Designing an antibody Fv against a DUF7683 domain-containing protein

The target is a DUF7683 domain-containing protein from Gammaproteobacteria: MIYTVEAFDNGTGFLVFEETLPEGYDETLKKVMGWTADQQGWEGYDLTRSQLEALENILGKSIYDPAYIFQISCSEQN

The starting Fv, numbered sequentially along its heavy (H:) and light (L:) chains, is: VH: EVQLVESGGGLVQPGGSLRLSCAASGFTISNYIIHWVRQSPGKGLEWVARIDPNEGNTRYADSVKGRFTISADTSKNTAYLQMNSLRAEDTAIYYCSRGMSSNPRFFEYWGQGTLVTVSS VL: DIQMTQSPILLSASVGDRVTITCRASQDIRKKLAWYQQRTNGSPRLLIYSANRLESGVPSRFSGSRSGTDFTLTISSLQPEDEADYYCQQGLNLNATFGAGTKVEIK

Co-folded model of the target and the binder:
């Protein structure tokens, strides 16, 4: 499963940039996101500030900006 | 059973105000993004506003910014759209919609709609 | 803004026909596309999300596909109850935009 953090401009609603998470974090993301079921590769969720902070730790960089709304998107490997 | 019931539509003069209600049943609105979407012969389907009732975050279409306010009362399981400074081009059927839980950018459930007519 | 262009505007077909409706996005929207059905005097109903996933309770004669920025809704065997307007909607941006619609009539 590929997980991507998406940043949307709060004013325009347009996707501005995205960051793909490294592999191997499926179980960590289940805990961070509170998922009770496996993701199927079509999903996208709004991120709270605390969820984004957890994802920044996985990415190894800060991407938060109050001008953006952040989501996580799931996509299939292959 | 998931239901959304809109109310509060009617005839109003330009410059007037109207408050729409969206009563939800079969789910707790604080767990979902709630949208207003309108439909008119001239513009078709048009997204109007969204709220995260848990976080209070709101967004508006450019055509309604500064005139419309979306809100939610989680104790009544109800969302609202306060419409001020109404114009003729705001004439439409207004739908309340629940965003899909796994992707709230898609509109999974819709109410029956309430008609707003802005006319002299 | 992302423009969604539907074709045809009007489609007339017989019960049992295979019907195809096209939606073109003005830019790459990945698979972030939904299809809605609206019967006369009815509300929109979600049919397809994420380009090709069927919403629960929607008949299997409905399917969706993607080729680049071109998206297709297909009804494999048109039924009388499928007489409706059909809309596509992009969900790439938070500001959702809809196609102008395709009216499907039964002849």
């Amino acid at each position: 499963m590929i997980y991507t953090v998406e940043a949307f401009d709060n004013g325009t609603g347009f996707l501005v940039f995205e960051e793909t998470l490294p592999e191997g974090y499926d179980e960590t993301l289940k805990k961070v996101m509170g998922w009770t079921a496996d993701q199927q590769g079509w999903e996208g969720y709004d991120l709270t500030r605390s969820q984004l902070e957890a994802l920044e730790n996985i990415l190894g960089k800060s991407i938060y900006d109050p001008a953006y709304i952040f989501q996580i998107s799931c996509s299939e490997q292959n | 059973e998931v239901q959304l019931v809109e109310s509060g539509g009617g005839l109003v003069q330009p410059g007037g105000s109207l408050r729409l209600s969206c009563a939800a049943s079969g789910f707790t609105i604080s767990n979902y993004i709630i949208h207003w979407v309108r439909q008119s012969p001239g513009k078709g389907l048009e997204w109007v506003a969204r709220i995260d009732p848990n976080e209070g975050n709101t967004r508006y279409a450019d055509s309604v910014k500064g005139r419309f306010t979306i809100s939610a009362d989680t104790s009544k399981n109800t969302a609202y759209l306060q419409m001020n400074s109404l114009r003729a081009e705001d004439t439409a059927i207004y739908y309340c919609s629940r965003g899909m839980s796994s992707n709230p950018r898609f509109f999974e459930y819709w109410g029956q709609g309430t008609l707003v007519t802005v006319s002299s | 803004d992302i423009q969604m262009t539907q074709s045809p505007i009007l489609l007339s077909a017989s019960v049992g026909d295979r019907v195809t409706i096209t939606c073109r996005a003005s830019q790459d929207i990945r698979k972030k596309l939904a299809w809605y059905q609206q019967r006369t005097n009815g509300s929109p109903r979600l049919l397809i999300y994420s380009a090709n996933r069927l919403e629960s309770g929607v008949p299997s004669r409905f399917s969706g596909s993607r080729s680049g920025t071109d998206f297709t809704l297909t009804i494999s065997s048109l039924q009388p109850e499928d007489e409706a307007d059909y809309y596509c909607q992009q969900g790439l941006n938070l500001n959702a935009t809809f196609g102008a619609g395709t009216k499907v009539e039964i002849k």

All structures and binding outcomes here are computed, not measured.

1. Problem: The starting Fv has no reliably modelled placement. What follows from changing R to G at position L:53 (CDR-L2), with L to I at L:94 and N to R at L:95 (CDR-L3)? Solution: Computed binding goes down, and the parent sequence stays. The placement remains uncertain, so contacts offer no explanation.

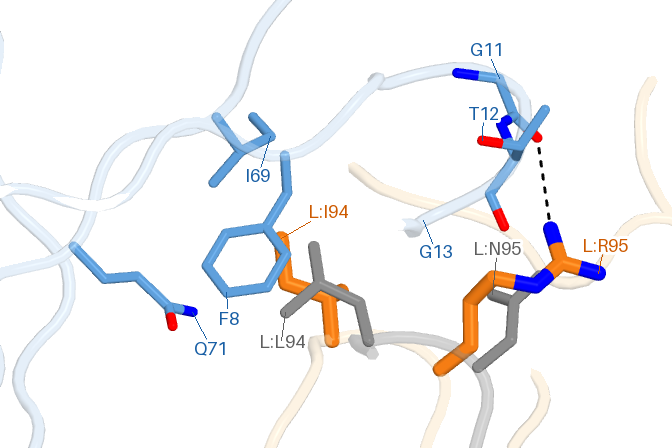
Changes L to I at L:94 and N to R at L:95 near target F8, T12 and I69, with old side chains gray, new ones orange and target residues blue. Throughout, dashed lines are the polar contacts of just the one model drawn; a bond that most other predictions lack is treated as absent in the text.

2. Problem: With contacts still unknown, what does K to R at position L:32 (CDR-L1) do? Solution: Predicted affinity is far higher, and this becomes the parent sequence. L:R32 forms a salt bridge with target E6. Arginine's longer reach and broad charged group probably help anchor the Fv.

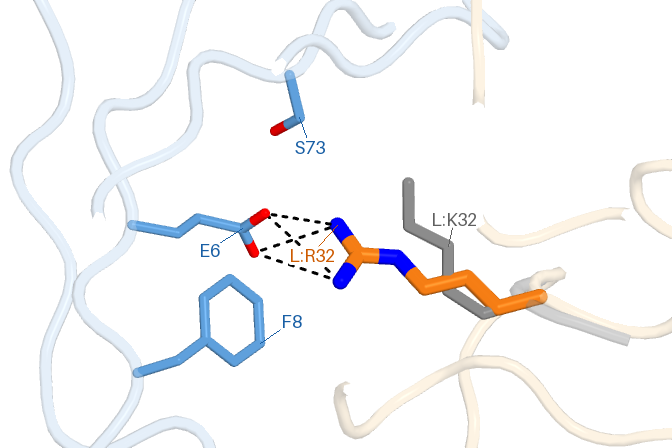
K to R at L:32, beside target E6, F8 and S73.

3. Problem: H:R50 (CDR-H2) pairs with target D46, while H:P104 (CDR-H3) grazes G44 and D46. What about R to Y at position H:50 with P to D at H:104? Solution: Computed binding goes down sharply, and both are dropped. H:Y50 only brushes target I69, and H:D104 puts negative charge near D46. The lost salt bridge, repulsion or both may be responsible.

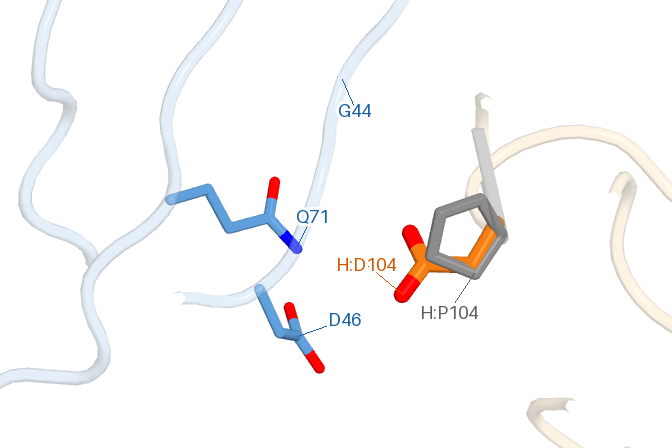
P to D at H:104, beside target G44 and D46.

4. Problem: H:R50 pairs with target D46, H:R59 (CDR-H2) contacts N10 and I69, and L:L94 rests against F8, G13 and I69. How do R to K at position H:50, R to N at H:59 and L to I at L:94 fare? Solution: Predicted affinity is lower, so the parent sequence stands. H:K50 and L:I94 keep their contacts, while H:N59 hydrogen-bonds to N10 but leaves I69. No single cause is clear.

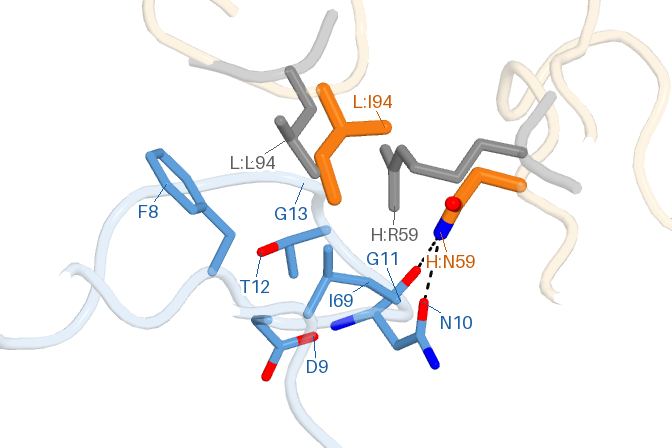
L to I at L:94 and R to N at H:59, near target F8, N10 and I69.

5. Problem: H:R105 (CDR-H3) hydrogen-bonds to target Q71. What happens with R to G at position H:105? Solution: Computed binding is about unchanged, and the change is not kept. Glycine makes no lasting contact, so that bond seems dispensable, although a new one from H:E55 to the target R49 backbone may compensate.

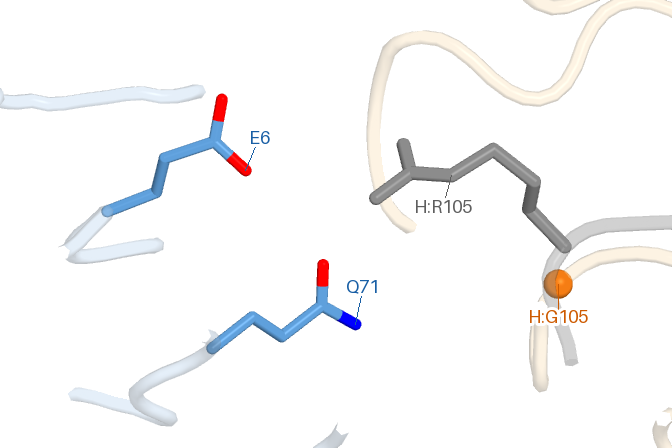
R to G at H:105, near target E6 and Q71.

6. Problem: H:F106 (CDR-H3) has no consistent target contact, and L:L92 (CDR-L3) grazes target F8. What about F to Y at position H:106 with L to M at L:92? Solution: Computed binding goes up, and both join the parent sequence. H:Y106 stays off the target, L:M92 also brushes L15, and H:N103 now meets E43. These modest additions suggest subtle loop adjustments, attributable to neither change individually.

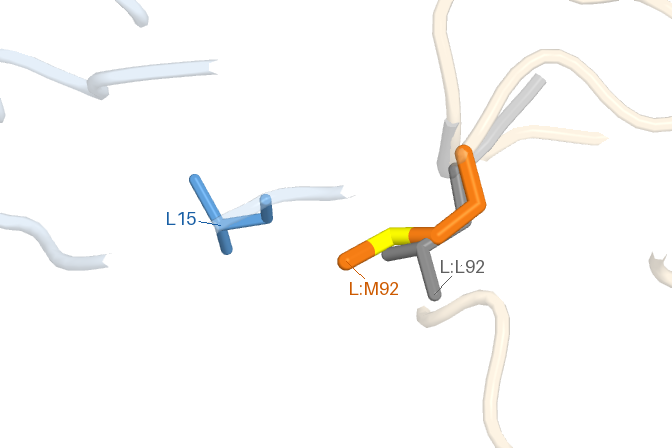
L to M at L:92, beside target L15.

7. Problem: H:E55 (CDR-H2) lies against target T48, H:R59 contacts N10 and I69, and L:N93 (CDR-L3) touches F14. What comes of E to Q at position H:55, R to H at H:59 and N to D at L:93? Solution: Predicted affinity is higher, giving a new parent sequence. H:Q55 adds a hydrogen bond to the L47 backbone, H:H59 keeps the N10 backbone bond but trades I69 for G13, and L:D93 stays on F14. Glutamine can donate a hydrogen bond where glutamate cannot, which may contribute.

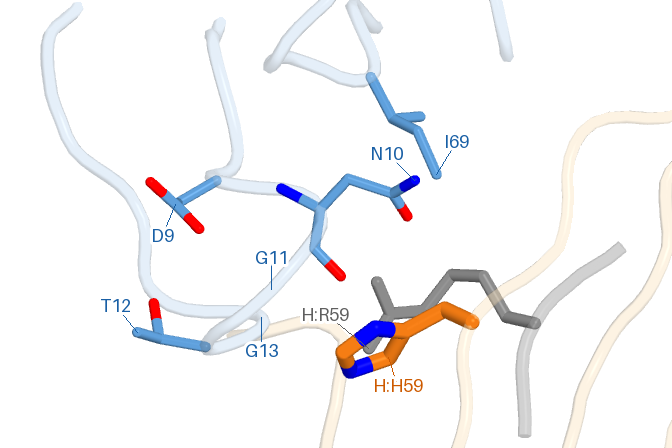
R to H at H:59, near target N10, G13 and I69.

8. Problem: H:S101 (CDR-H3) lightly touches target Y45. What does S to A at position H:101 do? Solution: Predicted affinity holds roughly level, and serine stays. Alanine makes the same glancing contact, so the hydroxyl probably matters little.

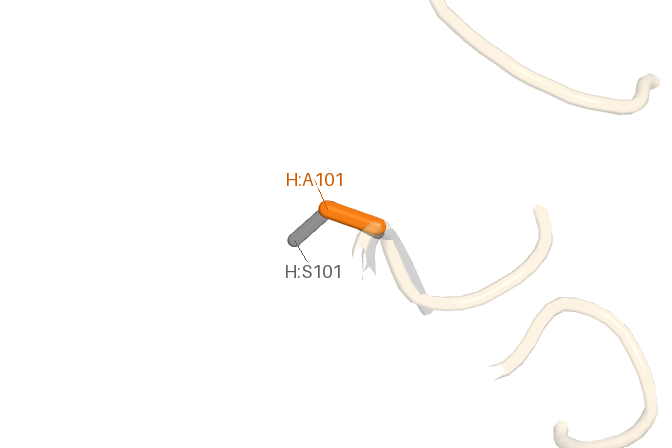
S to A at H:101, with no target residue close enough to draw.

9. Problem: H:S102 (CDR-H3) lies along target W42 to Y45, L:R30 (CDR-L1) pairs with E6 and E18, and L:L94 covers F8, G13 and I69. What about S to M at position H:102, R to Y at L:30 and L to W at L:94? Solution: Computed binding goes down steeply, and all are discarded. The complex can no longer be modelled reliably. Lost charge pairing or crowding is plausible, but the changes cannot be separated.

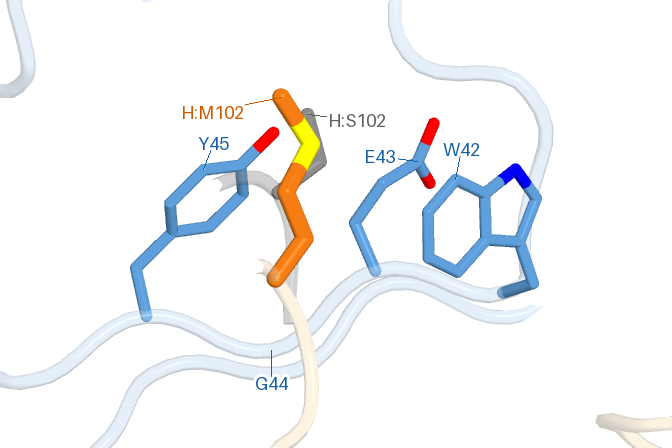
S to M at H:102, beside target W42, E43, G44 and Y45.

10. Problem: H:R105 bonds to target Q71, and L:R32 to E6. How do R to H at position H:105 and R to Y at L:32 fare? Solution: Predicted affinity is much lower, so neither is kept. H:H105 retains Q71 and adds F8, but L:Y32 merely skims E6 and S73, and L:R30 also lets go of E6. Leaving this acid unpaired is the likely cost.

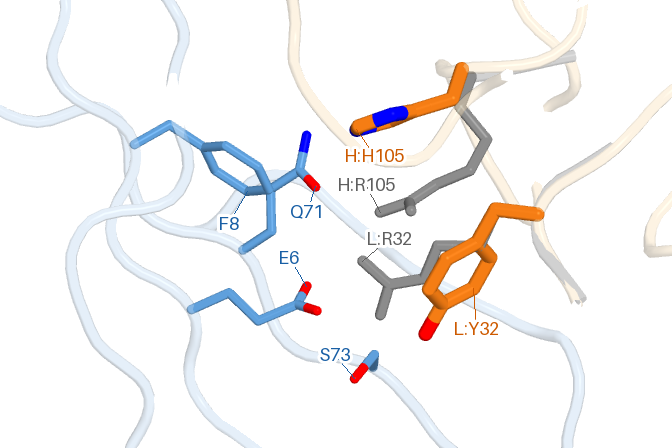
R to H at H:105 and R to Y at L:32, near target E6, F8 and Q71.

11. Problem: L:R32 pairs with target E6, L:R53 engages Q40, W42 and E76, and L:D93 touches F14. What follows R to H at position L:32, R to S at L:53 and D to L at L:93? Solution: Computed binding goes down heavily, and the parent sequence remains. L:L93 keeps F14, but L:H32 disengages, L:S53 only grazes W42, and L:R30 loses E6. The missing salt bridges probably explain much of this.

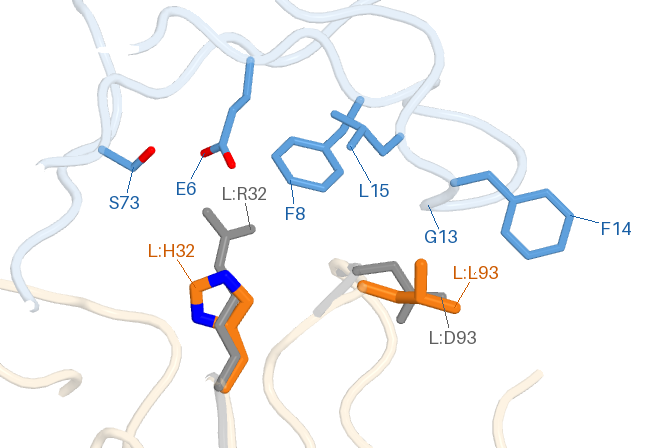
D to L at L:93 and R to H at L:32, near target E6 and F14.

12. Problem: H:I33 (CDR-H1) sits against target D46, and L:N95 hydrogen-bonds to the T12 backbone. What about I to N at position H:33 with N to K at L:95? Solution: Predicted affinity is far lower, and both are rejected. H:N33 hydrogen-bonds to D46, while L:K95 only skims T12 to F14. That target loop may suit a short amide better than a long basic chain, though neither change is isolated.

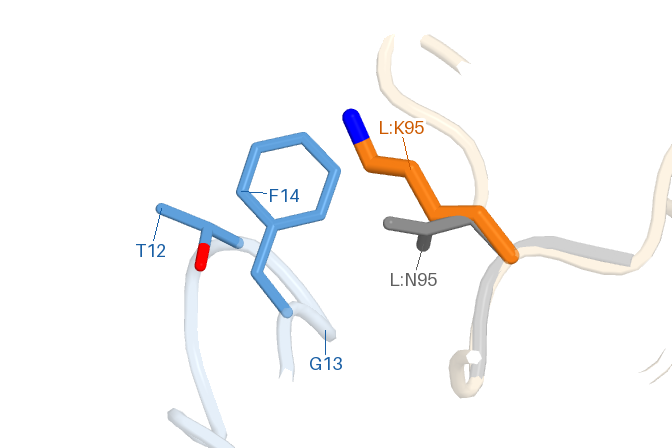
N to K at L:95, beside target T12, G13 and F14.

13. Problem: H:H59 contacts target N10 and G13, L:R32 pairs with E6, and L:M92 grazes F8 and L15. What do H to R at position H:59, R to K at L:32 and M to L at L:92 do? Solution: Computed binding goes down greatly, so these reversions are dropped. H:R59 swaps its contacts for I69, and L:L92 leaves L15. L:K32 still pairs with E6, but L:R30 no longer does, suggesting that charge alone is insufficient at L:32.

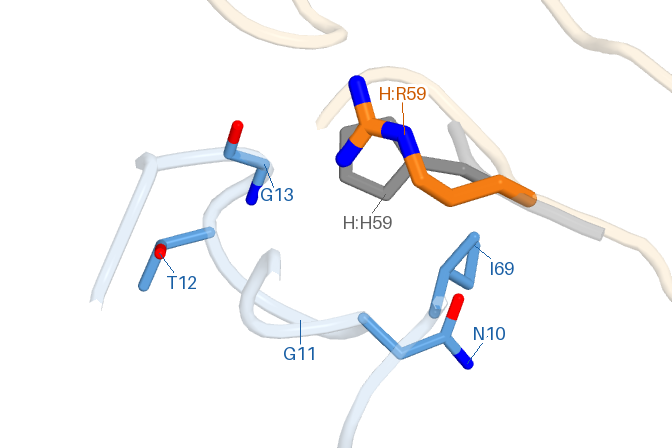
H to R at H:59, near target N10, G13 and I69.

14. Problem: H:T58 (CDR-H2) brushes target N10 and I69, while H:S102 lies along W42 to Y45, bonding backbone to backbone with G44. What about T to I at position H:58 with S to W at H:102? Solution: Predicted affinity is lower, and neither is adopted. H:W102 preserves those contacts, and the H:I58 backbone bonds to N10, so the contacts do not explain the decline.

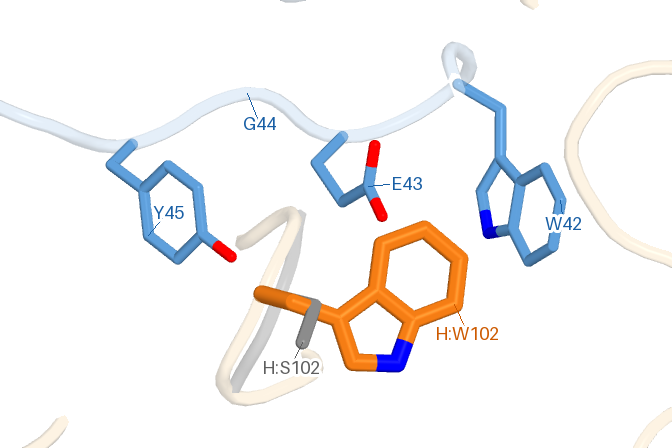
S to W at H:102, beside target W42, E43, G44 and Y45.

15. Problem: L:R32 pairs with target E6, and L:R53 engages Q40, W42 and E76. How do R to Y at position L:32 and R to K at L:53 fare? Solution: Computed binding goes down, and both arginines stay. L:Y32 only skims E6 and S73, while L:K53 retains just W42. Arginine's reach and hydrogen bonding probably matter at one or both positions.

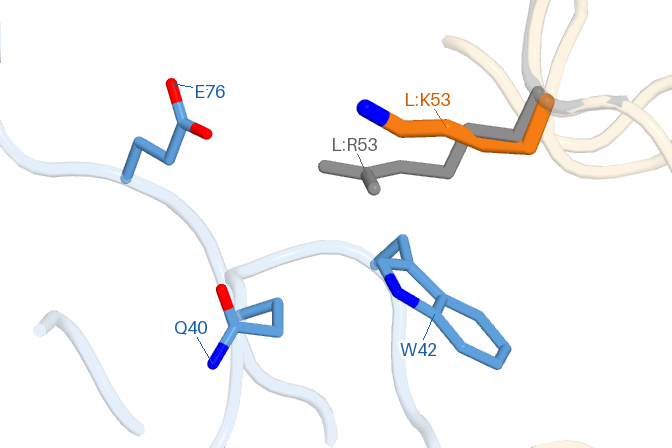
R to K at L:53, near target Q40, W42 and E76.

16. Problem: H:I33 touches target D46, and H:H59 contacts N10 and G13. What comes of I to E at position H:33 with H to I at H:59? Solution: Predicted affinity is much the same, and the parent sequence stays. H:E33 brings negative charge against D46, while H:I59 loses the backbone bond but nestles against N10, G13 and I69. Added packing may offset repulsion.

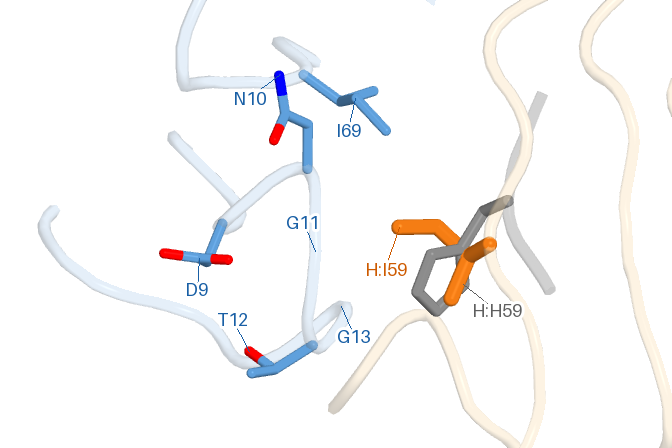
H to I at H:59, near target N10, G13 and I69.

17. Problem: H:Q55 contacts target T48 and the L47 backbone, and L:R32 pairs with E6. What about Q to E at position H:55 with R to K at L:32? Solution: Computed binding goes down, and neither is kept. H:E55 loses the L47 bond, and although L:K32 holds E6, L:R30 again releases it. Either loss could contribute.

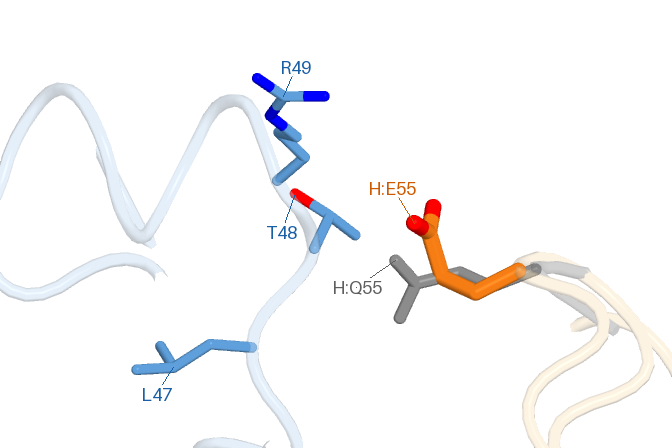
Q to E at H:55, near target L47, T48 and R49.

Design 7, which also carries the changes from designs 2 and 6, is best overall, with a confidently modelled interface and far higher predicted affinity than the start: VH: EVQLVESGGGLVQPGGSLRLSCAASGFTISNYIIHWVRQSPGKGLEWVARIDPNQGNTHYADSVKGRFTISADTSKNTAYLQMNSLRAEDTAIYYCSRGMSSNPRYFEYWGQGTLVTVSS VL: DIQMTQSPILLSASVGDRVTITCRASQDIRKRLAWYQQRTNGSPRLLIYSANRLESGVPSRFSGSRSGTDFTLTISSLQPEDEADYYCQQGMDLNATFGAGTKVEIK

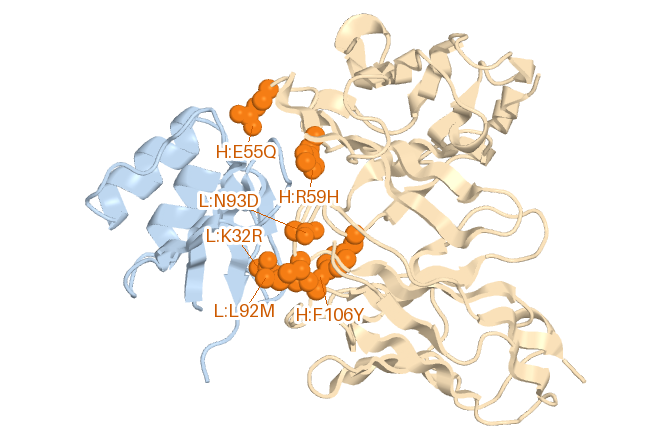
The final complex, with the target pale blue, the binder pale orange and changed side chains as orange spheres.

What does this target want? The predictions favor arginines facing its acids. The clearest case is L:R32 at target E6, the only improvement isolated by a single change. Evidence from combined changes also supports L:R30 at E6 and E18, L:R53 at E76 and W42, and H:R50 at D46.

Around these, the models favor leucine at L:94 against target F8, G13 and I69, a small residue at H:102 along W42 to Y45, and neutral hydrogen bonders at H:55, H:59 and L:95 facing the target backbone. H:101 and H:105 appear tolerant. The predictions argue against lysine, tyrosine or histidine at L:32 and, less firmly, against bulky aromatics at L:94 or H:102, long basic chains at L:95, and trading the salt bridge to D46 for a nearby acid.